Designing an antibody Fv against a putative pterin-4-alpha-carbinolamine dehydratase

The target, a putative pterin-4-alpha-carbinolamine dehydratase from Actinomycetes (possibly one domain of it): MPAGWTESERPSLLHRRFEFDDYDETRRFLAFLESLSKELGLYPDLSFARTHVRVTVHGPDGGAVGAEEREFAARAGAFSSKEVV

The starting Fv, with its heavy and light variable domains: VH: EVQLQESGPSLVKPSQTLSLTCSVTGDFFRFDQWSWIRKFPGNKLEYMGYIDYDGDTYYHPSLKSRISITRDTSKNQHYLQLSSVTTEDTATYYCANNILRYWGEGTLVTVSA VL: DIVLTQSPATLSVTPGDSVSLSCRASQSVGIFLHWYQQKSHESPRLLIKYAVQRMSGIPSRFSGSGSGTDFTLSINSVETEDFGMYFCQQSLVLPKTFGGGTKLEIK

Computed backbone of the complex, before any changes:
């Protein structure tokens, strides 16, 4: 299980709340998740406000969380707030 | 499988408080966020707000002075209160989860003098 | 608030026709645009999330495209069960907002 994530078995999913200093950082994280989703073909459920994002990664078609979901979670958790030039 | 059911009075007088309950059953994600949405005559949908599993709330700015969303996690229920209603609050009220995938059946609330 | 403008307001078609429904956002919403169907006396049903991701159980004749400000829901070969209201909804900027809807009706 990737660090900082909560895993549920019924329903099968991974969940994490991300906190940010301000809205600009939150928006950069959302843009990052958009790119990651397009790369991995995996679209988590998102709930967000100005300074936080809750990410819920479901298993495929309601099935069990597997390696692809854990890869998404790990890469989302590696997000840096430092700006990419 | 997740089921949501709204309940409460169908008729409310102007200046009173509209109070609705959303009951959630089935294999729902217990850390989900629970939303209230209403549909006005003429098919206009308005997102009213949410409560999340930490108890944090968000309210639509136009409703902020009149709305309260609360919960009882032991009963798997979420509550909408909308104070000082007018006839403009007549609508079908829905509860839903975070991504608005699971919706209740909706309940029509009429505000009439 | 982000305004979502749907067009046309009403679309009259014969079963078997292919159609496209438009949703335009007043500012970019990235991919955070979702499509719902609502039939008379029913609750909305989520068809497409994140502009392009068809939900499980939704027929393949439904597809979504677009990003940013311009989005399209396409229905290839409309069936009689498809008639009803279609709404787009954005989730990027609070408050979440809905479009005014497109009524798909039998010609």
């Amino acid at each position: 299980m990737p660090a900082g994530w909560t895993e549920s078995e019924r329903p099968s999913l991974l969940h994490r709340r991300f906190e940010f200093d301000d809205y600009d950082e939150t928006r950069r994280f959302l843009a990052f998740l958009e790119s990651l989703s397009k790369e991995l073909g995996l679209y988590p459920d998102l709930s967000f406000a100005r300074t936080h994002v809750r990410v819920t990664v479901h298993g495929p078609d309601g099935g069990a969380v597997g390696a692809e979901e854990r890869e998404f979670a790990a890469r989302a958790g590696a997000f840096s707030s430092k700006e990419v030039v | 499988e997740v089921q949501l059911q709204e309940s409460g009075p169908s008729l409310v007088k102007p200046s009173q408080t509209l109070s609705l309950t959303c009951s959630v059953t089935g294999d729902f994600f217990r850390f989900d966020q629970w939303s209230w949405i209403r549909k006005f005559p003429g098919n206009k949908l308005e997102y009213m707000g949410y409560i999340d599993y930490d108890g944090d709330t968000y309210y639509h700015p136009s409703l902020k002075s009149r709305i309260s969303i609360t919960r009882d996690t032991s009963k798997n229920q979420h509550y909408l209160q909308l104070s000082s209603v007018t006839t403009e609050d007549t609508a079908t009220y829905y509860c839903a989860n975070n991504i608005l995938r699971y919706w209740g059946e909706g309940t029509l609330v009429t505000v009439s003098a | 608030d982000i305004v979502l403008t749907q067009s046309p307001a009403t679309l009259s078609v014969t079963p078997g026709d292919s159609v496209s429904l438009s949703c335009r956002a007043s500012q970019s919403v990235g991919i955070f645009l979702h499509w719902y169907q609502q039939k008379s006396h029913e609750s909305p049903r989520l068809l497409i999330k994140y502009a392009v991701q068809r939900m499980s159980g939704i027929p393949s004749r439904f597809s979504g495209s677009g990003s940013g400000t311009d989005f399209t829901l396409s229905i290839n070969s409309v069936e009689t069960e498809d008639f009803g209201m279609y709404f787009c909804q954005q989730s990027l900027v609070l408050p979440k907002t809905f479009g005014g809807g497109t009524k798909l009706e039998i010609k």

The site spans a helix, several strands and nearby loops. The heavy chain faces the strands, where its aspartates meet the target's R17 and R54. The light chain covers the target's L30 and E34 on the helix and the stretch from Y43 to F48.

Numbering runs sequentially along each chain and follows no antibody scheme. Binder residues are always marked heavy or light, and unmarked residues belong to the target. Every structure and outcome here is predicted, and none rests on a binding measurement. Each candidate is compared with the baseline, the best design so far.

1. Heavy D52Y replaces a CDR-H2 aspartate that forms salt bridges with R17 and R54. Predicted affinity is essentially unchanged, and the starting design remains the baseline. The tyrosine lies against R54 without either salt bridge, and light F32 loses contact with F48. Heavy D54 and heavy D56 also pair with this arginine patch, which may make one acid dispensable.

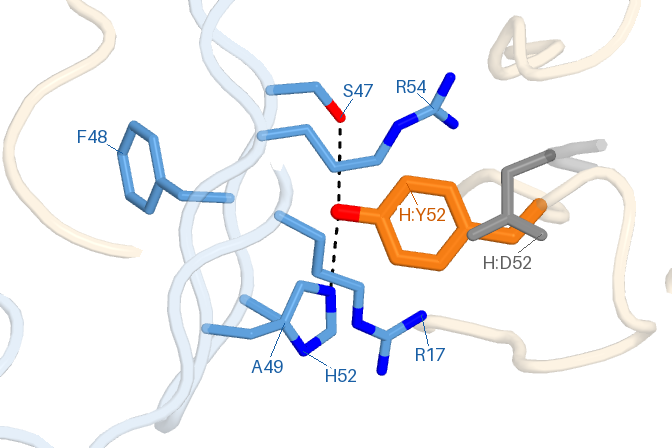
Heavy D52Y near the target's R17, H52 and R54, with the old side chain in gray, the new one in orange and target residues in blue. Throughout, dashed lines are the polar contacts of just the one model drawn; the text follows the consensus of the predictions, so the two can differ.

2. Heavy F29I alters a CDR-H1 ring that rests on the strand residues L13, H15 and T56. There is no appreciable change in predicted affinity, so the edit is left behind. Isoleucine reaches only L13, suggesting that the ring's wider coverage adds little.

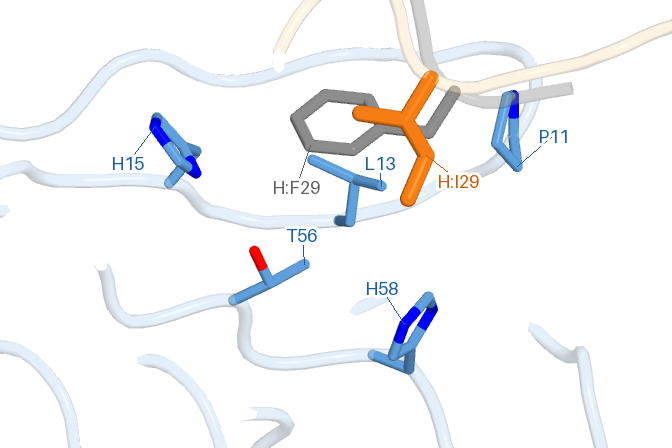
Heavy F29I with the target's L13, H15 and T56.

3. Heavy D27S removes a CDR-H1 acid that sits against the loop residue R10. Predicted affinity holds level, and the baseline stays. Serine makes no lasting target contact. The contact with R10 is probably worth little, as is common where water competes for charged groups on an exposed loop.

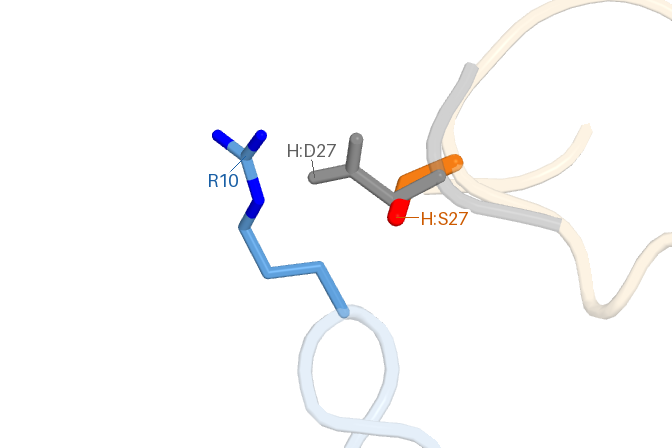
Heavy D27S beside the target's R10.

4. Heavy F29H puts a smaller, more polar ring in place of the phenylalanine touching L13, H15 and T56. The candidate matches the baseline in predicted affinity and is not adopted. Histidine contacts P11 and L13, while heavy F31 gains contacts with T6 and L13. Phenylalanine, isoleucine and histidine all reach L13 and fare alike, so this position appears tolerant.

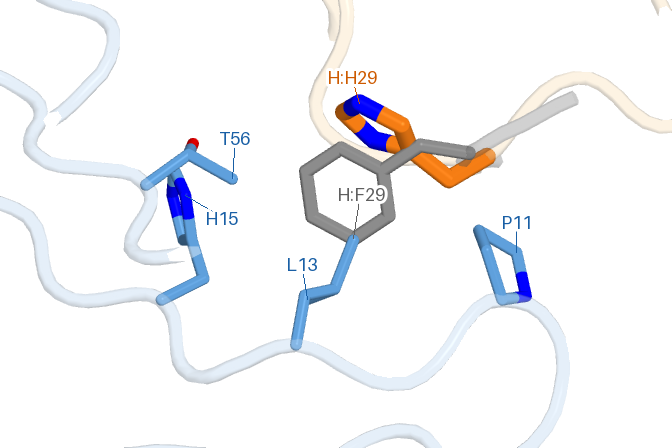
Heavy F29H among the target's P11, L13, H15 and T56.

5. Light L92W enlarges a CDR-L3 leucine that leans on F48. Predicted affinity neither increases nor decreases noticeably, and the leucine is retained. Tryptophan lies along R27, L30 and A31 of the helix and makes a backbone hydrogen bond with R27. Heavy D52 trades its R54 salt bridge for a hydrogen bond to H52, light F32 leaves F48, and several other contacts shift. The gains and losses plausibly cancel.

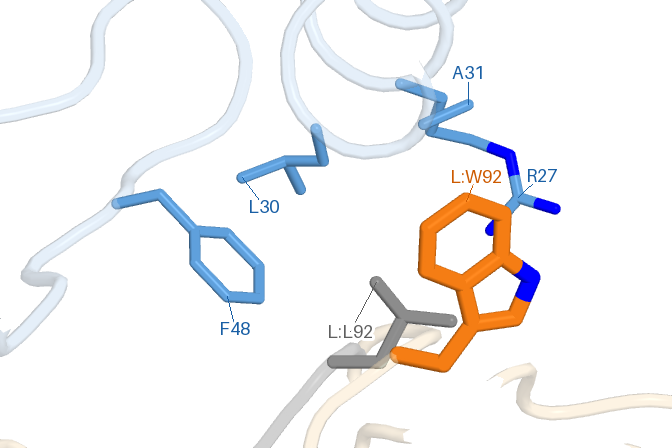
Light L92W with the target's R27, L30, A31 and F48.

6. Light L92Y substitutes a different aromatic residue for the same leucine beside F48. Predicted affinity stays about where it was, as does the baseline. Tyrosine hydrogen-bonds to R27 and touches L30. Like tryptophan, it seems to exchange contact with F48 for helix contacts of similar value.

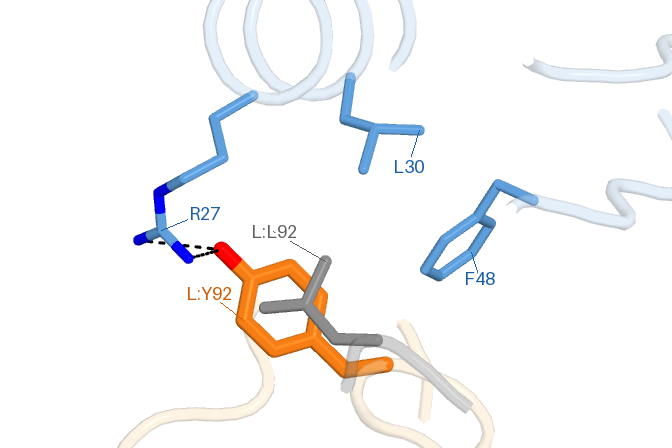
Light L92Y near the target's R27, L30 and F48.

7. Heavy D52E lengthens the acid that pairs with R17 and R54 by one methylene group. The effect on predicted affinity is negligible, and the edit is dropped. Glutamate keeps the R54 salt bridge, gives up R17 and hydrogen-bonds to H52. All the residues tried here contact R54, and neither their length nor their charge seems decisive.

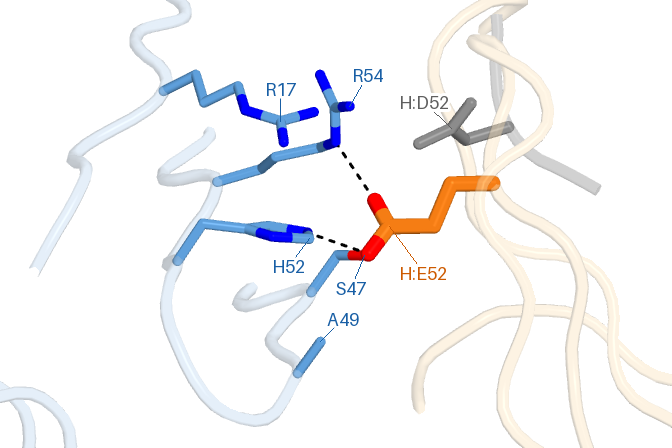
Heavy D52E with the target's R17, H52 and R54.

8. Light Y50R replaces a CDR-L2 tyrosine that nestles against Y43 and P44 and hydrogen-bonds to the backbone of P44 and L46. Predicted affinity decreases, so the tyrosine stays. The complex cannot be modelled reliably, which leaves the arginine's contacts unknown and any explanation tentative. A flexible, charged side chain may be a poor substitute for a ring that both covers surface and holds a hydroxyl against the target's backbone.

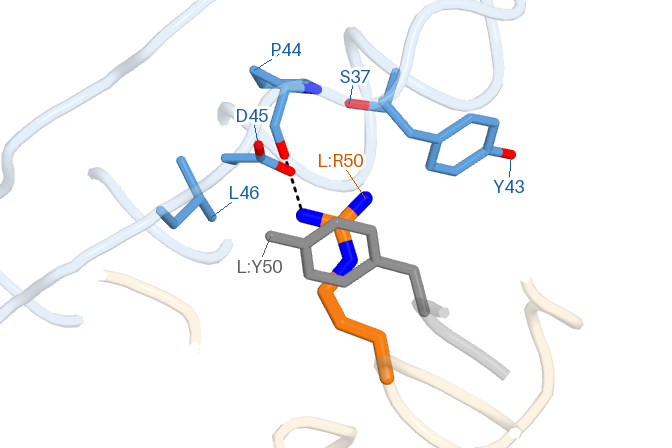
Light Y50R and the target's Y43, P44, D45 and L46.

9. Light V52L extends a CDR-L2 valine that only grazes Y43. Predicted affinity is much the same, and the baseline is unchanged. Leucine finds no consistent target contact, and both light F32 and light L92 lose touch with F48. The contacts do not explain why those losses carry no evident cost.

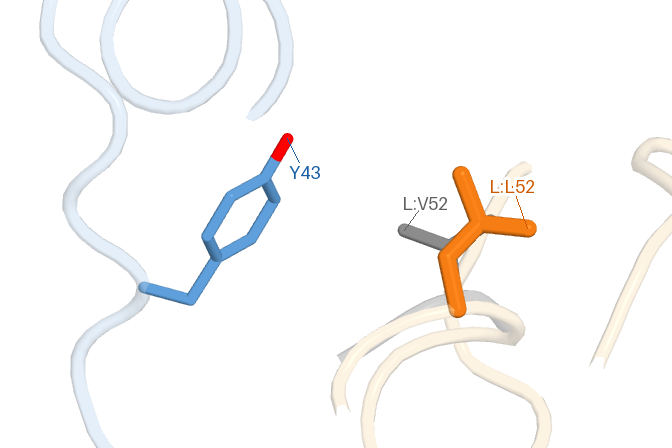
Light V52L beside the target's Y43.

10. Light G30R adds a long, basic side chain in CDR-L1, where glycine has only a marginal contact with E34. Predicted affinity increases, and this candidate becomes the baseline. Arginine lies against A31 and E34 and forms a salt bridge with E34. Elsewhere, heavy F29 gains contact with S8 and heavy N98 loses its hydrogen bond to the L46 backbone. The likely benefit is a positive charge that reaches a helix glutamate with which glycine cannot pair.

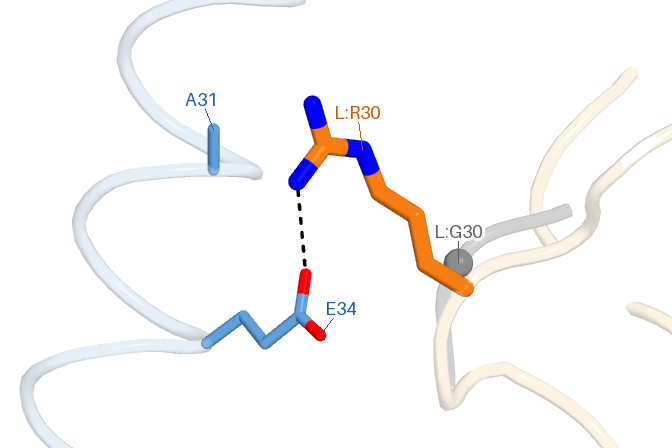
Light G30R with the target's A31 and E34.

11. Light Q53F changes a CDR-L2 glutamine that rests against Y43. Predicted affinity increases greatly, and the new baseline carries light G30R + Q53F. Phenylalanine touches the same target residue, so the difference probably lies in the quality of the contact. An aromatic ring can bury a tyrosine's broad face without the cost of stripping water from a polar amide.

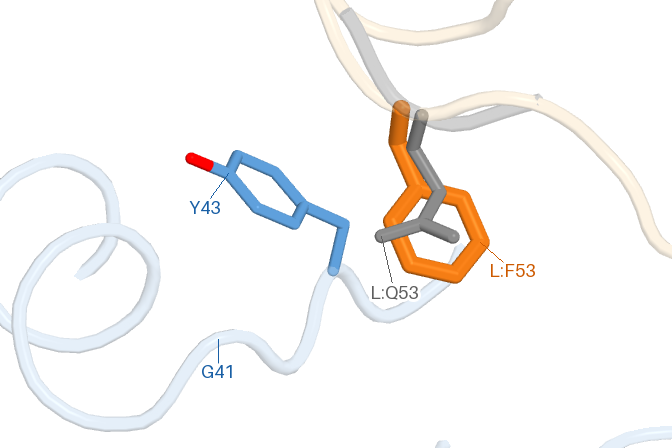
Light Q53F near the target's G41 and Y43.

12. Heavy R101K keeps the charge of a CDR-H3 arginine that just brushes H58. The result is a decrease in predicted affinity, and arginine is retained. Lysine has no persistent contact with the target. Positive charge alone is evidently insufficient, and arginine's longer reach or flat guanidinium group may matter, although so faint an original contact explains little.

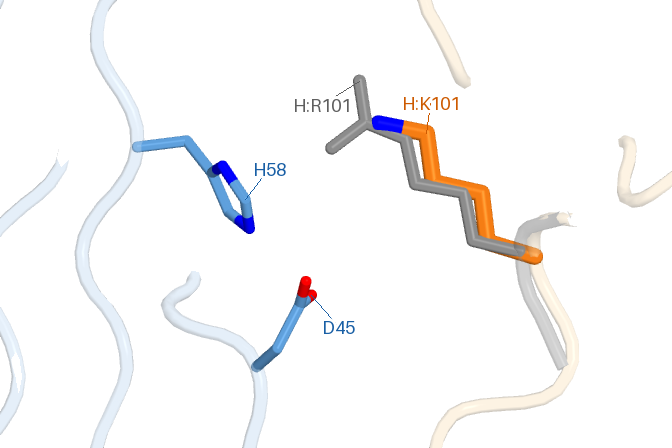
Heavy R101K with the target's D45 and H58.

13. Light L92I swaps the leucine against F48 for its isomer. Predicted affinity decreases sharply, and the edit is discarded. Isoleucine still touches F48, and light Y50 gains a hydrogen bond to the P44 backbone, so the contacts do not account for the drop. Unlike leucine, tryptophan and tyrosine, isoleucine branches at the beta carbon, which could strain CDR-L3. The aromatic edits were made on an earlier baseline, however, so the comparison is imperfect.

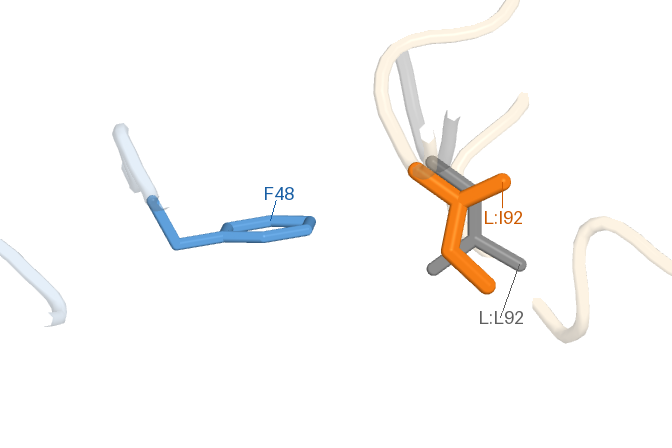
Light L92I beside the target's F48.

14. Light R30Y replaces the arginine that touches A31 and pairs with E34. A large decrease in predicted affinity follows, leaving the baseline as it is. Tyrosine instead lies against R27 and hydrogen-bonds to it, while light Y50 picks up contact with D45. These additions apparently cannot repay the loss of the salt bridge and the A31 contact.

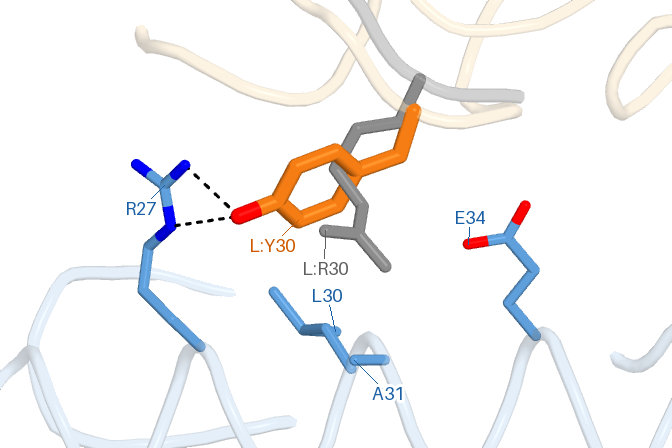
Light R30Y along the target's R27, L30, A31 and E34.

15. Heavy R101I puts a short, nonpolar side chain where arginine skims H58. Predicted affinity decreases steeply, and the edit is not kept. Isoleucine makes only slight contact with D45, and light Y50 gains a hydrogen bond to the P44 backbone. Lysine preserves the charge and costs less, which suggests that both a positive charge near D45 and arginine's particular shape contribute.

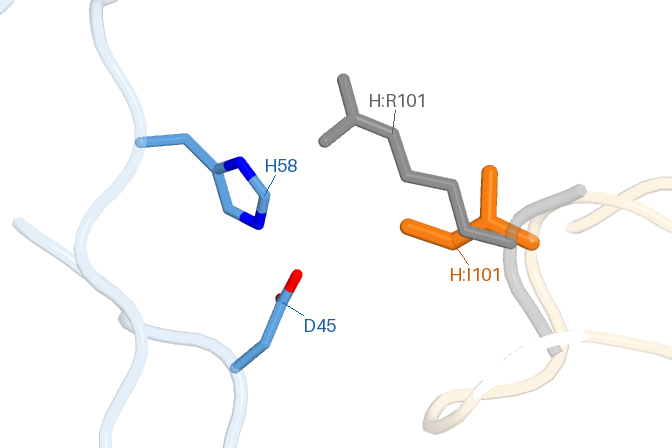
Heavy R101I near the target's D45 and H58.

16. Light S91F introduces a bulky ring in CDR-L3, where serine lies at the very edge of contact with F48. Predicted affinity decreases, so serine remains. Phenylalanine reaches L46, heavy R101 forms a salt bridge with D45, and light R30 and light F32 gain contact with E34. However, light F32 leaves F48, light K49 no longer rests against Y43, and heavy D27 loses a salt bridge with R10. The ring may crowd its neighbours and displace a better arrangement.

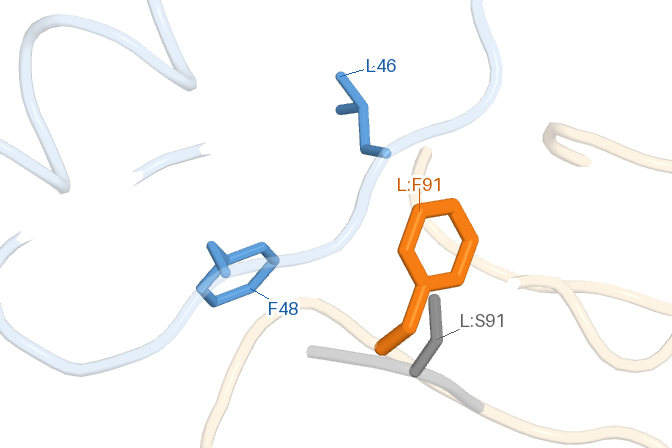
Light S91F with the target's L46 and F48.

17. Light L94P changes a CDR-L3 leucine that has no regular contact with the target. Predicted affinity increases, and the edit joins light G30R + Q53F in the baseline. Proline does not engage the target either, but heavy R101 now forms a salt bridge with D45 and rests against H58. The effect is presumably indirect: proline restricts the backbone and may steady the loop or adjust how the two chains sit together.

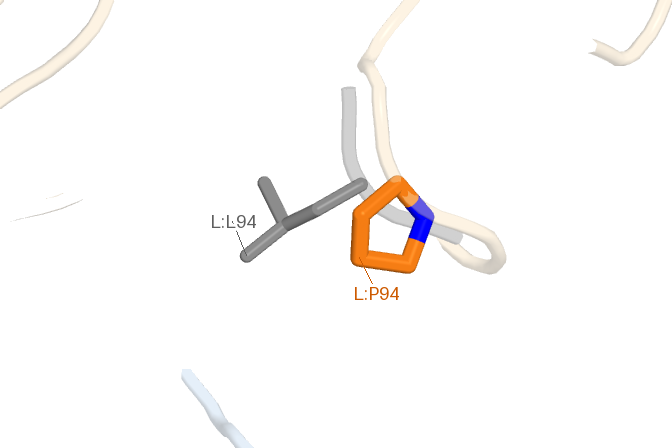
Light L94P, with no target residue close enough to be drawn.

18. Light R30Q exchanges the arginine that meets A31 and E34 for a neutral, polar residue. Predicted affinity decreases, and the baseline stands. Glutamine hydrogen-bonds to R27, as tyrosine does, and makes no salt bridge. Arginine outperforms glycine, tyrosine and glutamine here, supporting the inference that pairing with E34 is what counts.

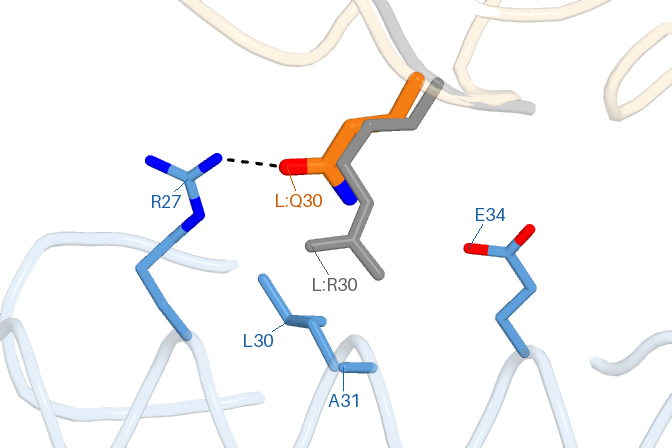
Light R30Q with the target's R27, A31 and E34.

The best design carries light G30R + Q53F + L94P and leaves the heavy chain unchanged. Its predicted affinity is far higher than that of the starting Fv, and its interface is modelled with confidence.

Its sequence is: VH: EVQLQESGPSLVKPSQTLSLTCSVTGDFFRFDQWSWIRKFPGNKLEYMGYIDYDGDTYYHPSLKSRISITRDTSKNQHYLQLSSVTTEDTATYYCANNILRYWGEGTLVTVSA VL: DIVLTQSPATLSVTPGDSVSLSCRASQSVRIFLHWYQQKSHESPRLLIKYAVFRMSGIPSRFSGSGSGTDFTLSINSVETEDFGMYFCQQSLVPPKTFGGGTKLEIK

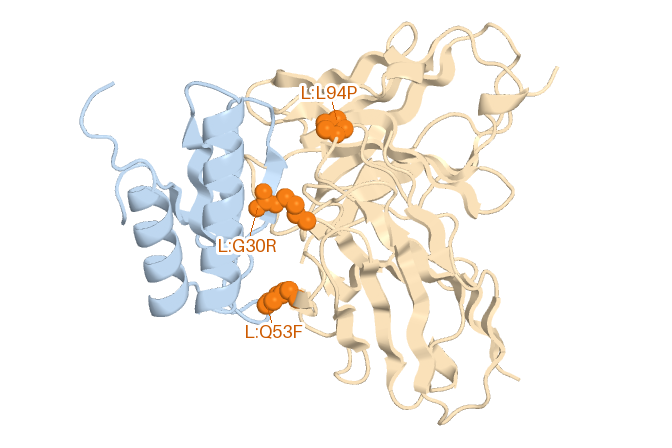
The whole final complex, with the target in pale blue, the binder in pale orange and the side chains that differ from the start as orange spheres.

For this target, the predictions favor aromatic cover around Y43 and positive charges placed by E34 and D45. That means phenylalanine at light 53, tyrosine at light 50, where it also hydrogen-bonds to the L46 backbone, and arginine at both light 30 and heavy 101. In CDR-L3, they favor a small serine at light 91, leucine against F48 at light 92 and proline at light 94. Light F32 over L30, L46 and F48, light K49 paired with D45, and heavy D54 and heavy D56 at the R17 and R54 patch also contribute contacts, but their importance is untested.

The predictions tolerate the substitutions tried at heavy 27, heavy 29, heavy 52 and light 52, and aromatic residues at light 92 in the starting design, without rewarding any of them. They argue against neutral residues at light 30, lysine or isoleucine at heavy 101, a bulky ring at light 91, isoleucine at light 92 and, less certainly, arginine at light 50.